Binding a protein surface that is part greasy and part charged poses a double problem. Nonpolar side chains must cover the greasy part without leaving polar groups stranded, and the charged part must be met by opposite charge or by hydrogen bonds. The target here, a DUF59 domain-containing protein from Chloroflexota, presents such a surface. The binder is a small helical protein of 94 residues. Whether any version of it really binds is unknown: nothing was measured in a laboratory, the structures were computed, and each effect was called from a structure prediction model's own scoring of the interface.

Target sequence: MSEQTNTSSPKPNRPEWEARKTHPKLAEQAEKALRTVVDPELGMDVVTLGLIRNLQIFDESANLVMILTTPFCPYGPAILEAARRKVEEALQKPTTIELGEEIWERDMMEEGAAEMLGLW

Starting binder sequence: NRRRRRRRRRLYRLLLYFAYFMYYFRRYMRRNGGSPEEFNEFVDKMLEGLKELTDDEEDHAVLEEFARLFKSDPEEASRVAKRLYKEYLRERRQ

Structure prediction before any mutation:
Amino acid sequence: MSEQTNTSSPKPNRPEWEARKTHPKLAEQAEKALRTVVDPELGMDVVTLGLIRNLQIFDESANLVMILTTPFCPYGPAILEAARRKVEEALQKPTTIELGEEIWERDMMEEGAAEMLGLW
Amino acid sequence: NRRRRRRRRRLYRLLLYFAYFMYYFRRYMRRNGGSPEEFNEFVDKMLEGLKELTDDEEDHAVLEEFARLFKSDPEEASRVAKRLYKEYLRERRQ
Repeated sequence: MSEQTNTSSPKPNRPEWEARKTHPKLAEQAEKALRTVVDPELGMDVVTLGLIRNLQIFDESANLVMILTTPFCPYGPAILEAARRKVEEALQKPTTIELGEEIWERDMMEEGAAEMLGLW
Repeated sequence: NRRRRRRRRRLYRLLLYFAYFMYYFRRYMRRNGGSPEEFNEFVDKMLEGLKELTDDEEDHAVLEEFARLFKSDPEEASRVAKRLYKEYLRERRQ
């Protein structure tokens, strides 16, 4: 819980994607597609886990910023490629992906998700 | 032609993933301590994961060569990773 302001409700540590401001309908489509990408170790999708840190949509392309629950994940390339492909298909735009520098924390998960996994 | 360009772009992306994970894993090891054996094991696991993303034997051969580079000359591997990353970002913004 690094920062809160009077203009926002208490929230999990979930950044607002740039695409939600610039292209809200496309951002919604990308989110739906990304929810089909599951982290095989935790059995939850990458959006619920809070792994999608940003989505940027440009005229002819898109960029996805994503993290993983652990740097030791050998499934990491498969998860990144699946996420990239899902966004590319949903938006019909060439999509690149960037691995974020944040360390995953459970307060990045959607409300109630940590309790479902037994993570306190 | 178009098929060859598409194959090069897929391979380029897989190499970029390889470089990303090697870069982050090396950062982790510097901060937390780690052995060359642990690094080499992770390189091999990552190589196998990347090979599952393509069934092209030429892609596999290149990925194996990069795995050898990451193990034998991590400093050169870091330079290659940085160069690939810059090119990837440059293409994204075009």

The target's site has three parts. A helix offers P77, A78 and L80, with the charged E81 and R84 alongside. A loop before it carries P71, F72 and P74. A strand running through T96, I97, E98 and L99 leads into a second loop at G100 and E101, so acidic side chains and exposed backbone lie close to nonpolar surface.

The starting binder met this site mostly with helix 1, where R13 paired with E81 and a row of aromatic residues (Y17, Y20, F21, Y24, F25 and Y28) covered much of the rest. Helix 2 added F42, M46, L50 and L53, and helix 4 reached T96 through R92. This design was the first baseline. Each mutant below was compared with the baseline of its moment.

Mutant 1: Y17I

Had the binder carried Y17I, its affinity for the target was predicted to fall. In the baseline, the helix 1 tyrosine lay against the target's L80, E81 and I97 and hydrogen-bonded to E81. The mutant gave no reliable model of the complex, so its new contacts cannot be read. Isoleucine is nonpolar and cannot form that hydrogen bond, which probably contributed. Y17 stayed in the baseline.

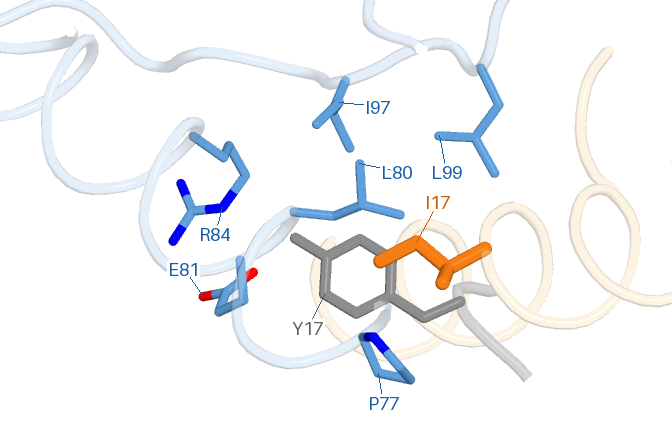
Close-up of Y17I, with the old binder side chain in gray, the new one in orange and target residues P77, L80, E81, R84, I97 and L99 in blue. These views use one predicted model apiece and draw its polar contacts as dashes; only those that persist from model to model count as bonds in the text.

Mutant 2: L50F

The L50F variant was predicted to lose affinity for the target. L50, on helix 2 of the binder, rested against the target's P77 in the baseline. Here too the complex could not be modelled with confidence, and the fate of that contact is unknown. Phenylalanine is bulkier than leucine, so crowding is a plausible cause, though no more than that. The baseline kept L50.

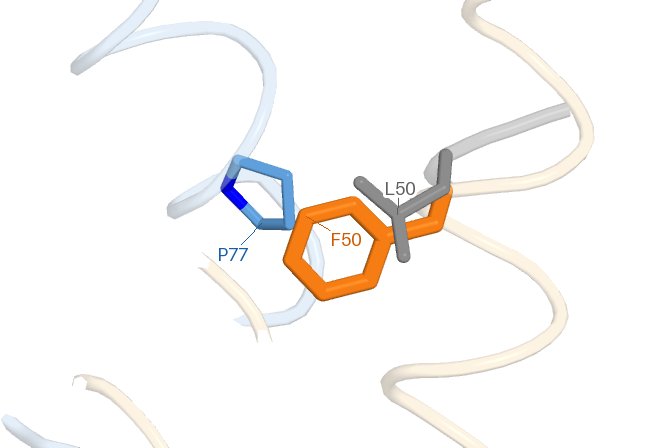
Close-up of L50F beside target residue P77.

Mutant 3: Y85R/L89M

Two changes were made together on helix 4 of the binder, Y85R and L89M, and the predicted outcome for binding was an improvement. Y85 had made only marginal contact with the target's E98, and L89 had no lasting contact. In the mutant, M89 lay against E98, while R85 settled on no target residue. A positive charge near acidic E98 may have helped even so, but the two substitutions were not tested apart and the gain cannot be divided between them. Both were carried forward in a new baseline.

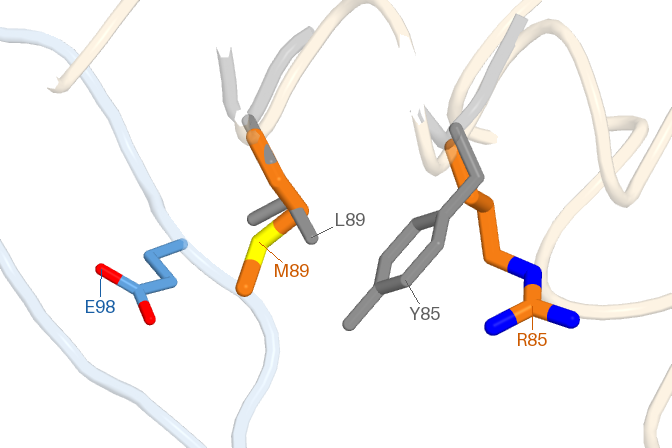
Close-up of Y85R and L89M near target residue E98, with the old binder laid onto the new pose.

Mutant 4: L53M

Following L53M, the complex with the target was predicted to be as stable as the baseline. L53, on helix 2, touched the target's P77 and A78. M53 kept both and reached E81 as well, while F21 elsewhere in the binder lost its contact with P71. Methionine and leucine are both nonpolar and similar in size, which probably explains why the exchange made so little difference. The baseline kept L53.

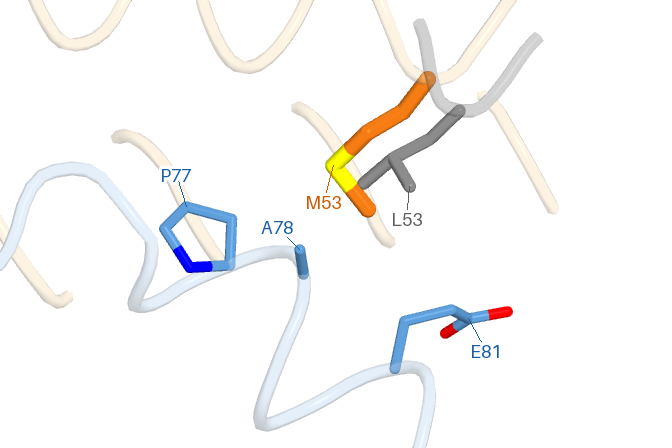
Close-up of L53M with target residues P77, A78 and E81.

Mutant 5: F21Y

With F21Y in the binder, affinity for the target was expected to fall. In the baseline, F21 on helix 1 sat among the target's L68, P71, G76, P77 and L80, at the centre of the greasy patch. Y21 kept only L68. The substitution adds a single hydroxyl to the ring, and the likely reason for the loss is that this polar group was poorly suited to nonpolar surroundings. F21 was retained.

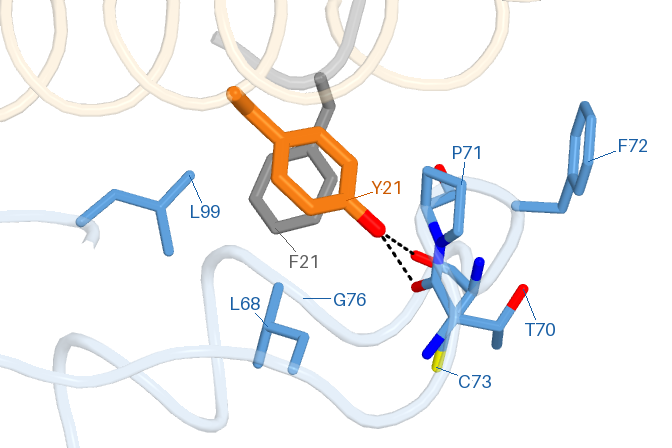
Close-up of F21Y with target residues L68, T70, P71, F72, C73, G76 and L99.

Mutant 6: L53I/R92K

The L53I/R92K variant was predicted to lose affinity for the target. On helix 2, I53 kept the contact with the target's P77 but gave up A78. On helix 4, K92 touched the same two target residues as R92 had, N63 and T96. The visible change was therefore at position 53, but the pair was tested only together, so the loss cannot be assigned to either substitution. Neither was carried forward.

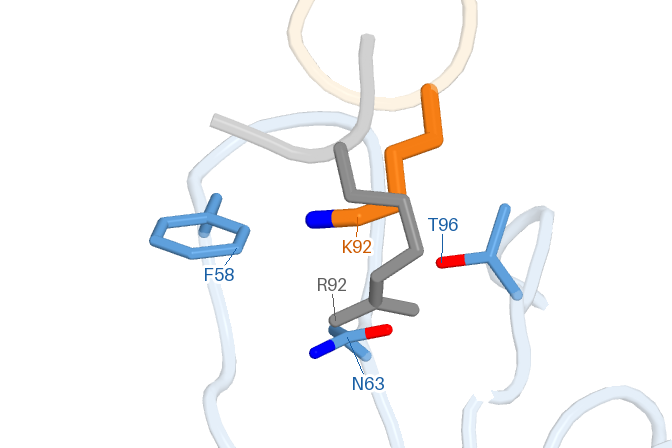
Close-up of R92K with target residues F58, N63 and T96, with the old binder laid onto the new pose.

Mutant 7: Y20Q/Y24N

A double change was made on helix 1 of the binder, Y20Q and Y24N, and the predicted outcome for binding was a large improvement. Y20 had covered the target's L99, and Q20 did the same. Y24 had touched P71; N24 moved to L99 and hydrogen-bonded to the backbone of G100. Nearby, R27 formed a salt bridge with E101, Y28 took up contact with P71, and F21 exchanged P71 for L99. Smaller polar side chains probably suited this stretch of exposed backbone and charge better than two tyrosines, although the share of each is unknown. Both substitutions entered the baseline.

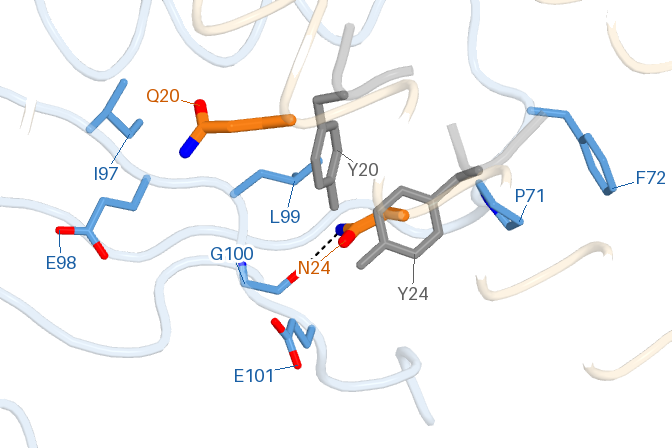
Close-up of Y20Q and Y24N with target residues P71, F72, I97, E98, L99, G100 and E101.

Mutant 8: Q20M/Y28F

Following Q20M and Y28F, the complex was predicted to be less stable than the baseline. M20 still lay against the target's L99 and added E98, and F28 kept both of the contacts that Y28 had made, with P71 and F72. Contacts alone therefore do not account for the decline. Each substitution removed a polar group from helix 1, which may matter, but the pair leaves open which removal did the harm. Q20 and Y28 remained.

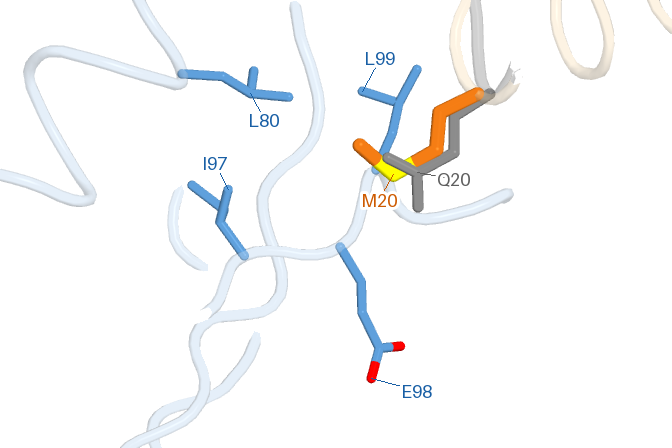
Close-up of Q20M with target residues L80, I97, E98 and L99.

Mutant 9: F21L/L53F

Had the binder carried F21L and L53F, its affinity for the target was predicted to fall steeply. L21 kept the target's P77, L80 and L99 but lost L68 and G76. F53 held P77 and A78 and added E81. R13, F25 and F42 also gained contacts, while Y88 lost T96. So mixed a picture does not explain so large a drop, and the two substitutions, on facing parts of the nonpolar contact, were not separated. The baseline was unchanged.

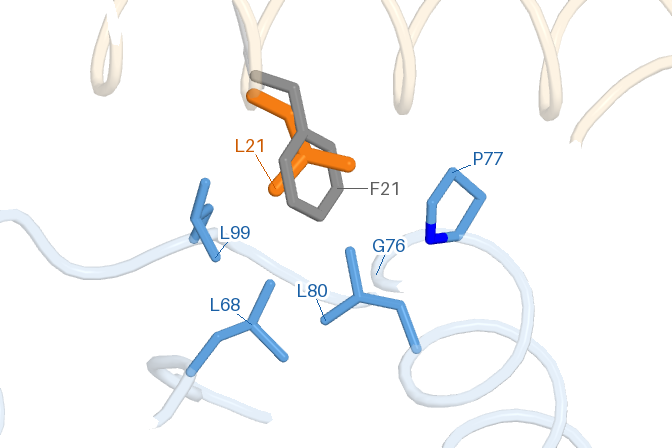
Close-up of F21L with target residues L68, G76, P77, L80 and L99.

Mutant 10: F25L/R92Y

The F25L/R92Y variant was predicted to keep the affinity of the baseline. L25, on helix 1, still covered the target's F72, as the phenylalanine had. Y92, on helix 4, kept T96, added P94 and T95, and hydrogen-bonded to the backbone of T95. Those extra contacts brought no predicted gain. One substitution may have offset the other, but the pair cannot show it. Neither was adopted.

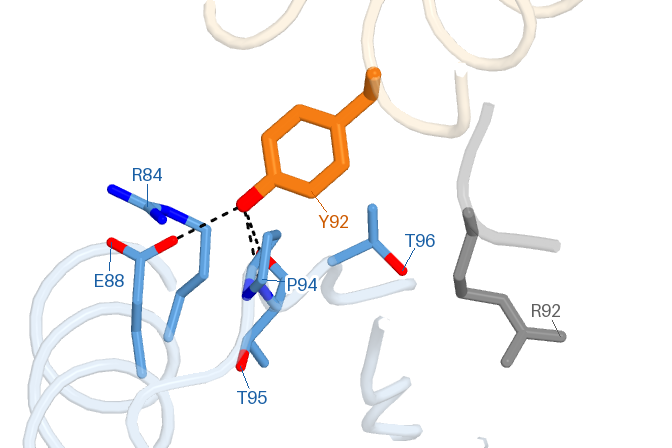
Close-up of R92Y with target residues R84, E88, P94, T95 and T96, with the old binder laid onto the new pose.

Mutant 11: R13T/Y88D

Two changes were made to the binder, R13T on helix 1 and Y88D on helix 4, and the predicted outcome was a severe decline. R13 had formed a salt bridge with the target's E81 while lying against R84, a residue of like charge. T13 scarcely met either one. Y88 had rested on T96, and D88 held nothing. Losing the positive charge opposite E81 is a likely part of the cause, but Y88D came with it. R13 and Y88 stayed.

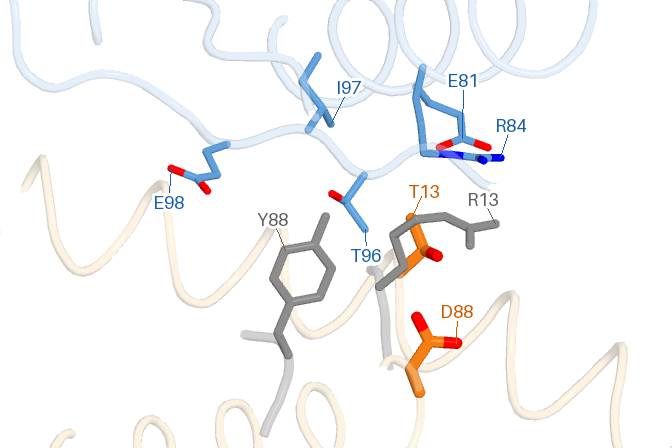
Close-up of R13T and Y88D with target residues E81, R84, T96, I97 and E98.

Mutant 12: Q20L

Following Q20L, the complex was predicted to be far less stable than the baseline. Q20 had lain against the target's L99; L20 kept no lasting contact with the target, and a new touch between R13 and E81 did not make up for it. Leucine is close to glutamine in size but cannot hydrogen-bond through its side chain, so the lost polarity is the probable reason. Q20 was kept.

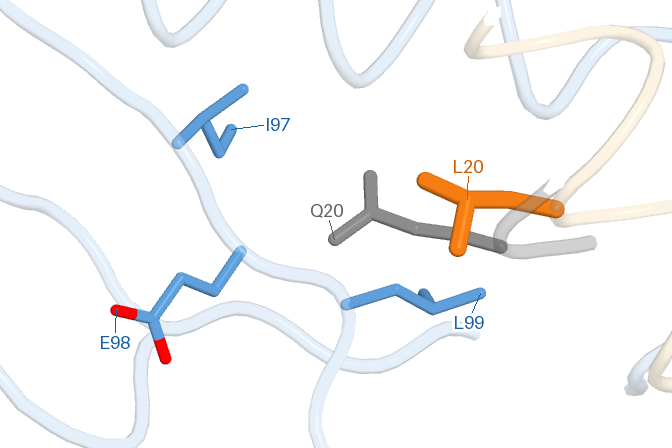
Close-up of Q20L with target residues I97, E98 and L99.

Mutant 13: K45E

With K45E in the binder, affinity for the target was expected to hold steady. Position 45, on helix 2, had no lasting contact with the target before or after the substitution, although R92 on helix 4 lost its contact with T96. Reversing a charge probably mattered little here because the side chain engaged nothing on the target. The baseline kept K45.

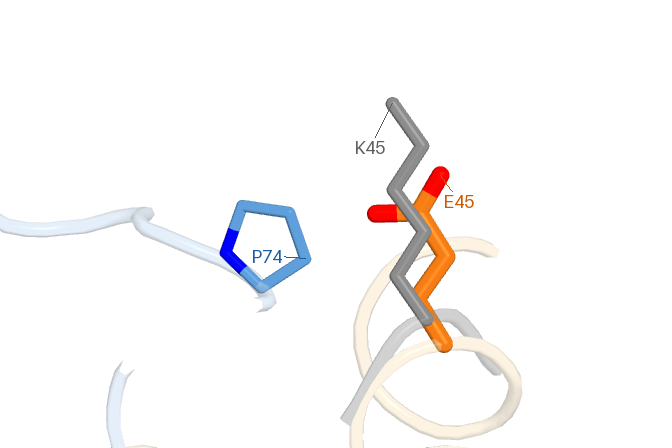
Close-up of K45E near target residue P74.

Mutant 14: Y23R

The Y23R variant was predicted to gain affinity for the target. Y23, on helix 1, had only grazed the target's E101. R23 lay firmly against E101 and hydrogen-bonded to the backbone of L99. A positive side chain beside an acidic one is the likely source of the gain. Y23R became part of the baseline.

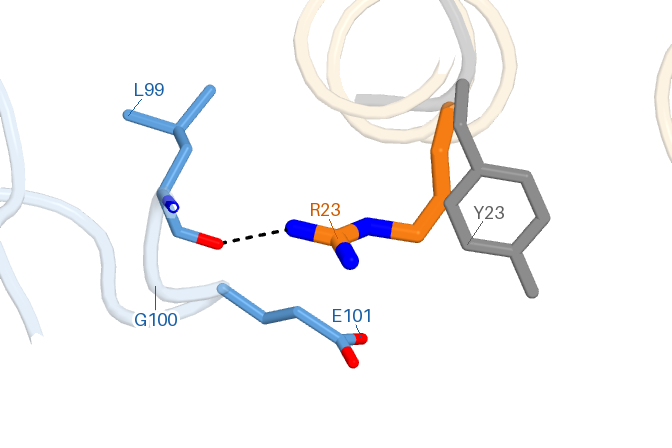
Close-up of Y23R with target residues L99, G100 and E101.

Mutant 15: F42Q

One change was made to the binder, F42Q on helix 2, and the predicted outcome for binding was no change. By this stage F42 had only slight contact with the target's P71 and F72, and Q42 had the same. A side chain so loosely engaged probably had little to lose, even when an aromatic ring gave way to a polar group. F42 stayed.

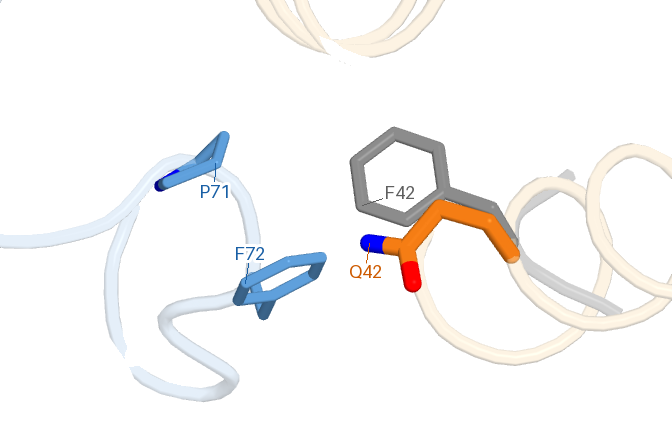
Close-up of F42Q with target residues P71 and F72.

Mutant 16: Y28W/L53V

Following Y28W and L53V, the complex was predicted to be much less stable than the baseline. W28 kept the target's P71 and F72. V53 retained A78 and gained E81 but lost P77, and R27 no longer lay against E101. Valine is smaller than leucine and may have filled the space by P77 poorly, yet the bulkier tryptophan could also be to blame. Neither substitution was carried forward.

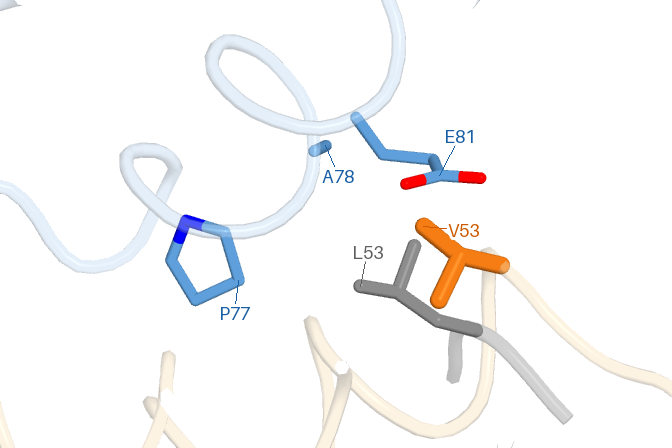
Close-up of L53V with target residues P77, A78 and E81.

Mutant 17: F21I

With F21I in the binder, affinity for the target was predicted to rise. I21 gave up the target's L68 but kept G76, P77, L80 and L99. On helix 2, M46 gained P74, and L53 exchanged A78 for E81. Isoleucine is smaller than phenylalanine and just as nonpolar, so it may have let the two helices settle better on the greasy patch. F21I joined the baseline.

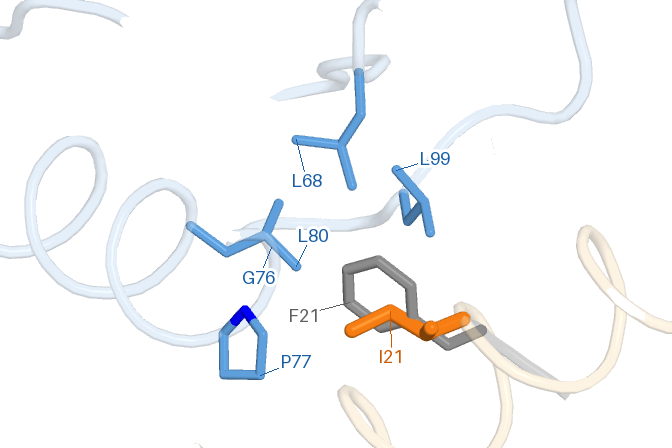
Close-up of F21I with target residues L68, G76, P77, L80 and L99.

Mutant 18: R13Q

The R13Q variant was predicted to lose affinity for the target. Q13 still lay against the target's R84, but the salt bridge with E81 was gone. Glutamine carries no charge, and although the substitution also removed a like charge from beside R84, the lost pairing with E81 probably weighed more. R13 remained.

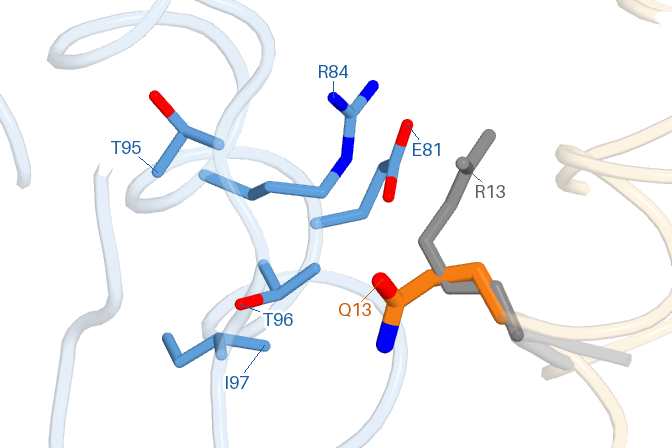
Close-up of R13Q with target residues E81, R84, T95, T96 and I97.

What the target wants from a binder

The best design overall was the baseline left by F21I. It carried Y20Q, F21I, Y23R, Y24N, Y85R and L89M, and was predicted to bind far better than the starting binder.

Final binder sequence: NRRRRRRRRRLYRLLLYFAQIMRNFRRYMRRNGGSPEEFNEFVDKMLEGLKELTDDEEDHAVLEEFARLFKSDPEEASRVAKRLRKEYMRERRQ

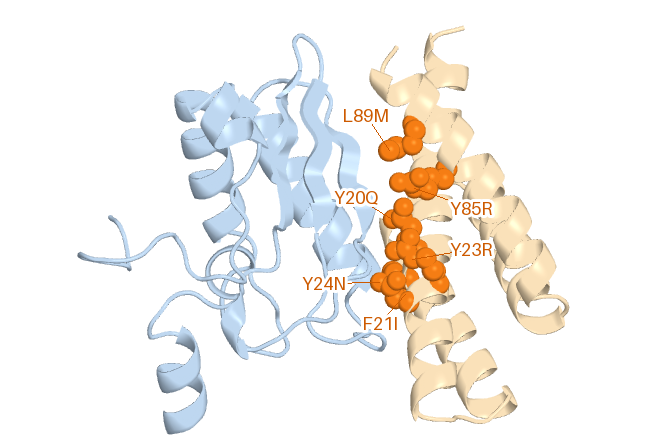
The whole final complex, with the target in pale blue, the binder in pale orange and the side chains that differ from the start as orange spheres.

The predictions favor a binder whose helix 1 changes character along its length. Position 13 should be positive, to pair with the target's E81: glutamine there was predicted to weaken binding, and threonine did so in a pair. Position 17 favors tyrosine, which combines a ring with a hydrogen bond to E81. Position 21, over P77 and L80, favors a nonpolar side chain, with isoleucine ahead of phenylalanine and tyrosine a poor choice; leucine failed only alongside L53F, so it remains unsettled.

Near L99, G100 and E101, polar and positive side chains are favored. Glutamine at 20 and asparagine at 24 arrived together, but the steep predicted loss with Q20L supports glutamine in its own right. In the final model, both side chains hydrogen-bond to target backbone, and R23 and R27 form salt bridges with E101. On helix 4, R85 pairs with E98 and M89 lies against it, though their benefit was only ever seen jointly.

Helix 2 should present a modest nonpolar surface to P77. Leucine is favored over phenylalanine at 50, and leucine or methionine serves at 53. Isoleucine, phenylalanine and valine at 53 appeared only in pairs that were predicted to do worse, which is a caution and not a proof. Positions 42 and 45 look tolerant, since neither F42Q nor K45E changed the prediction.

What to avoid, then, is removing the positive charge opposite E81, placing a polar group in the greasy patch at 21, or putting a purely nonpolar side chain at 20. Added contacts are also a weak guide by themselves: several mutants gained some and were still predicted to bind no better, or worse.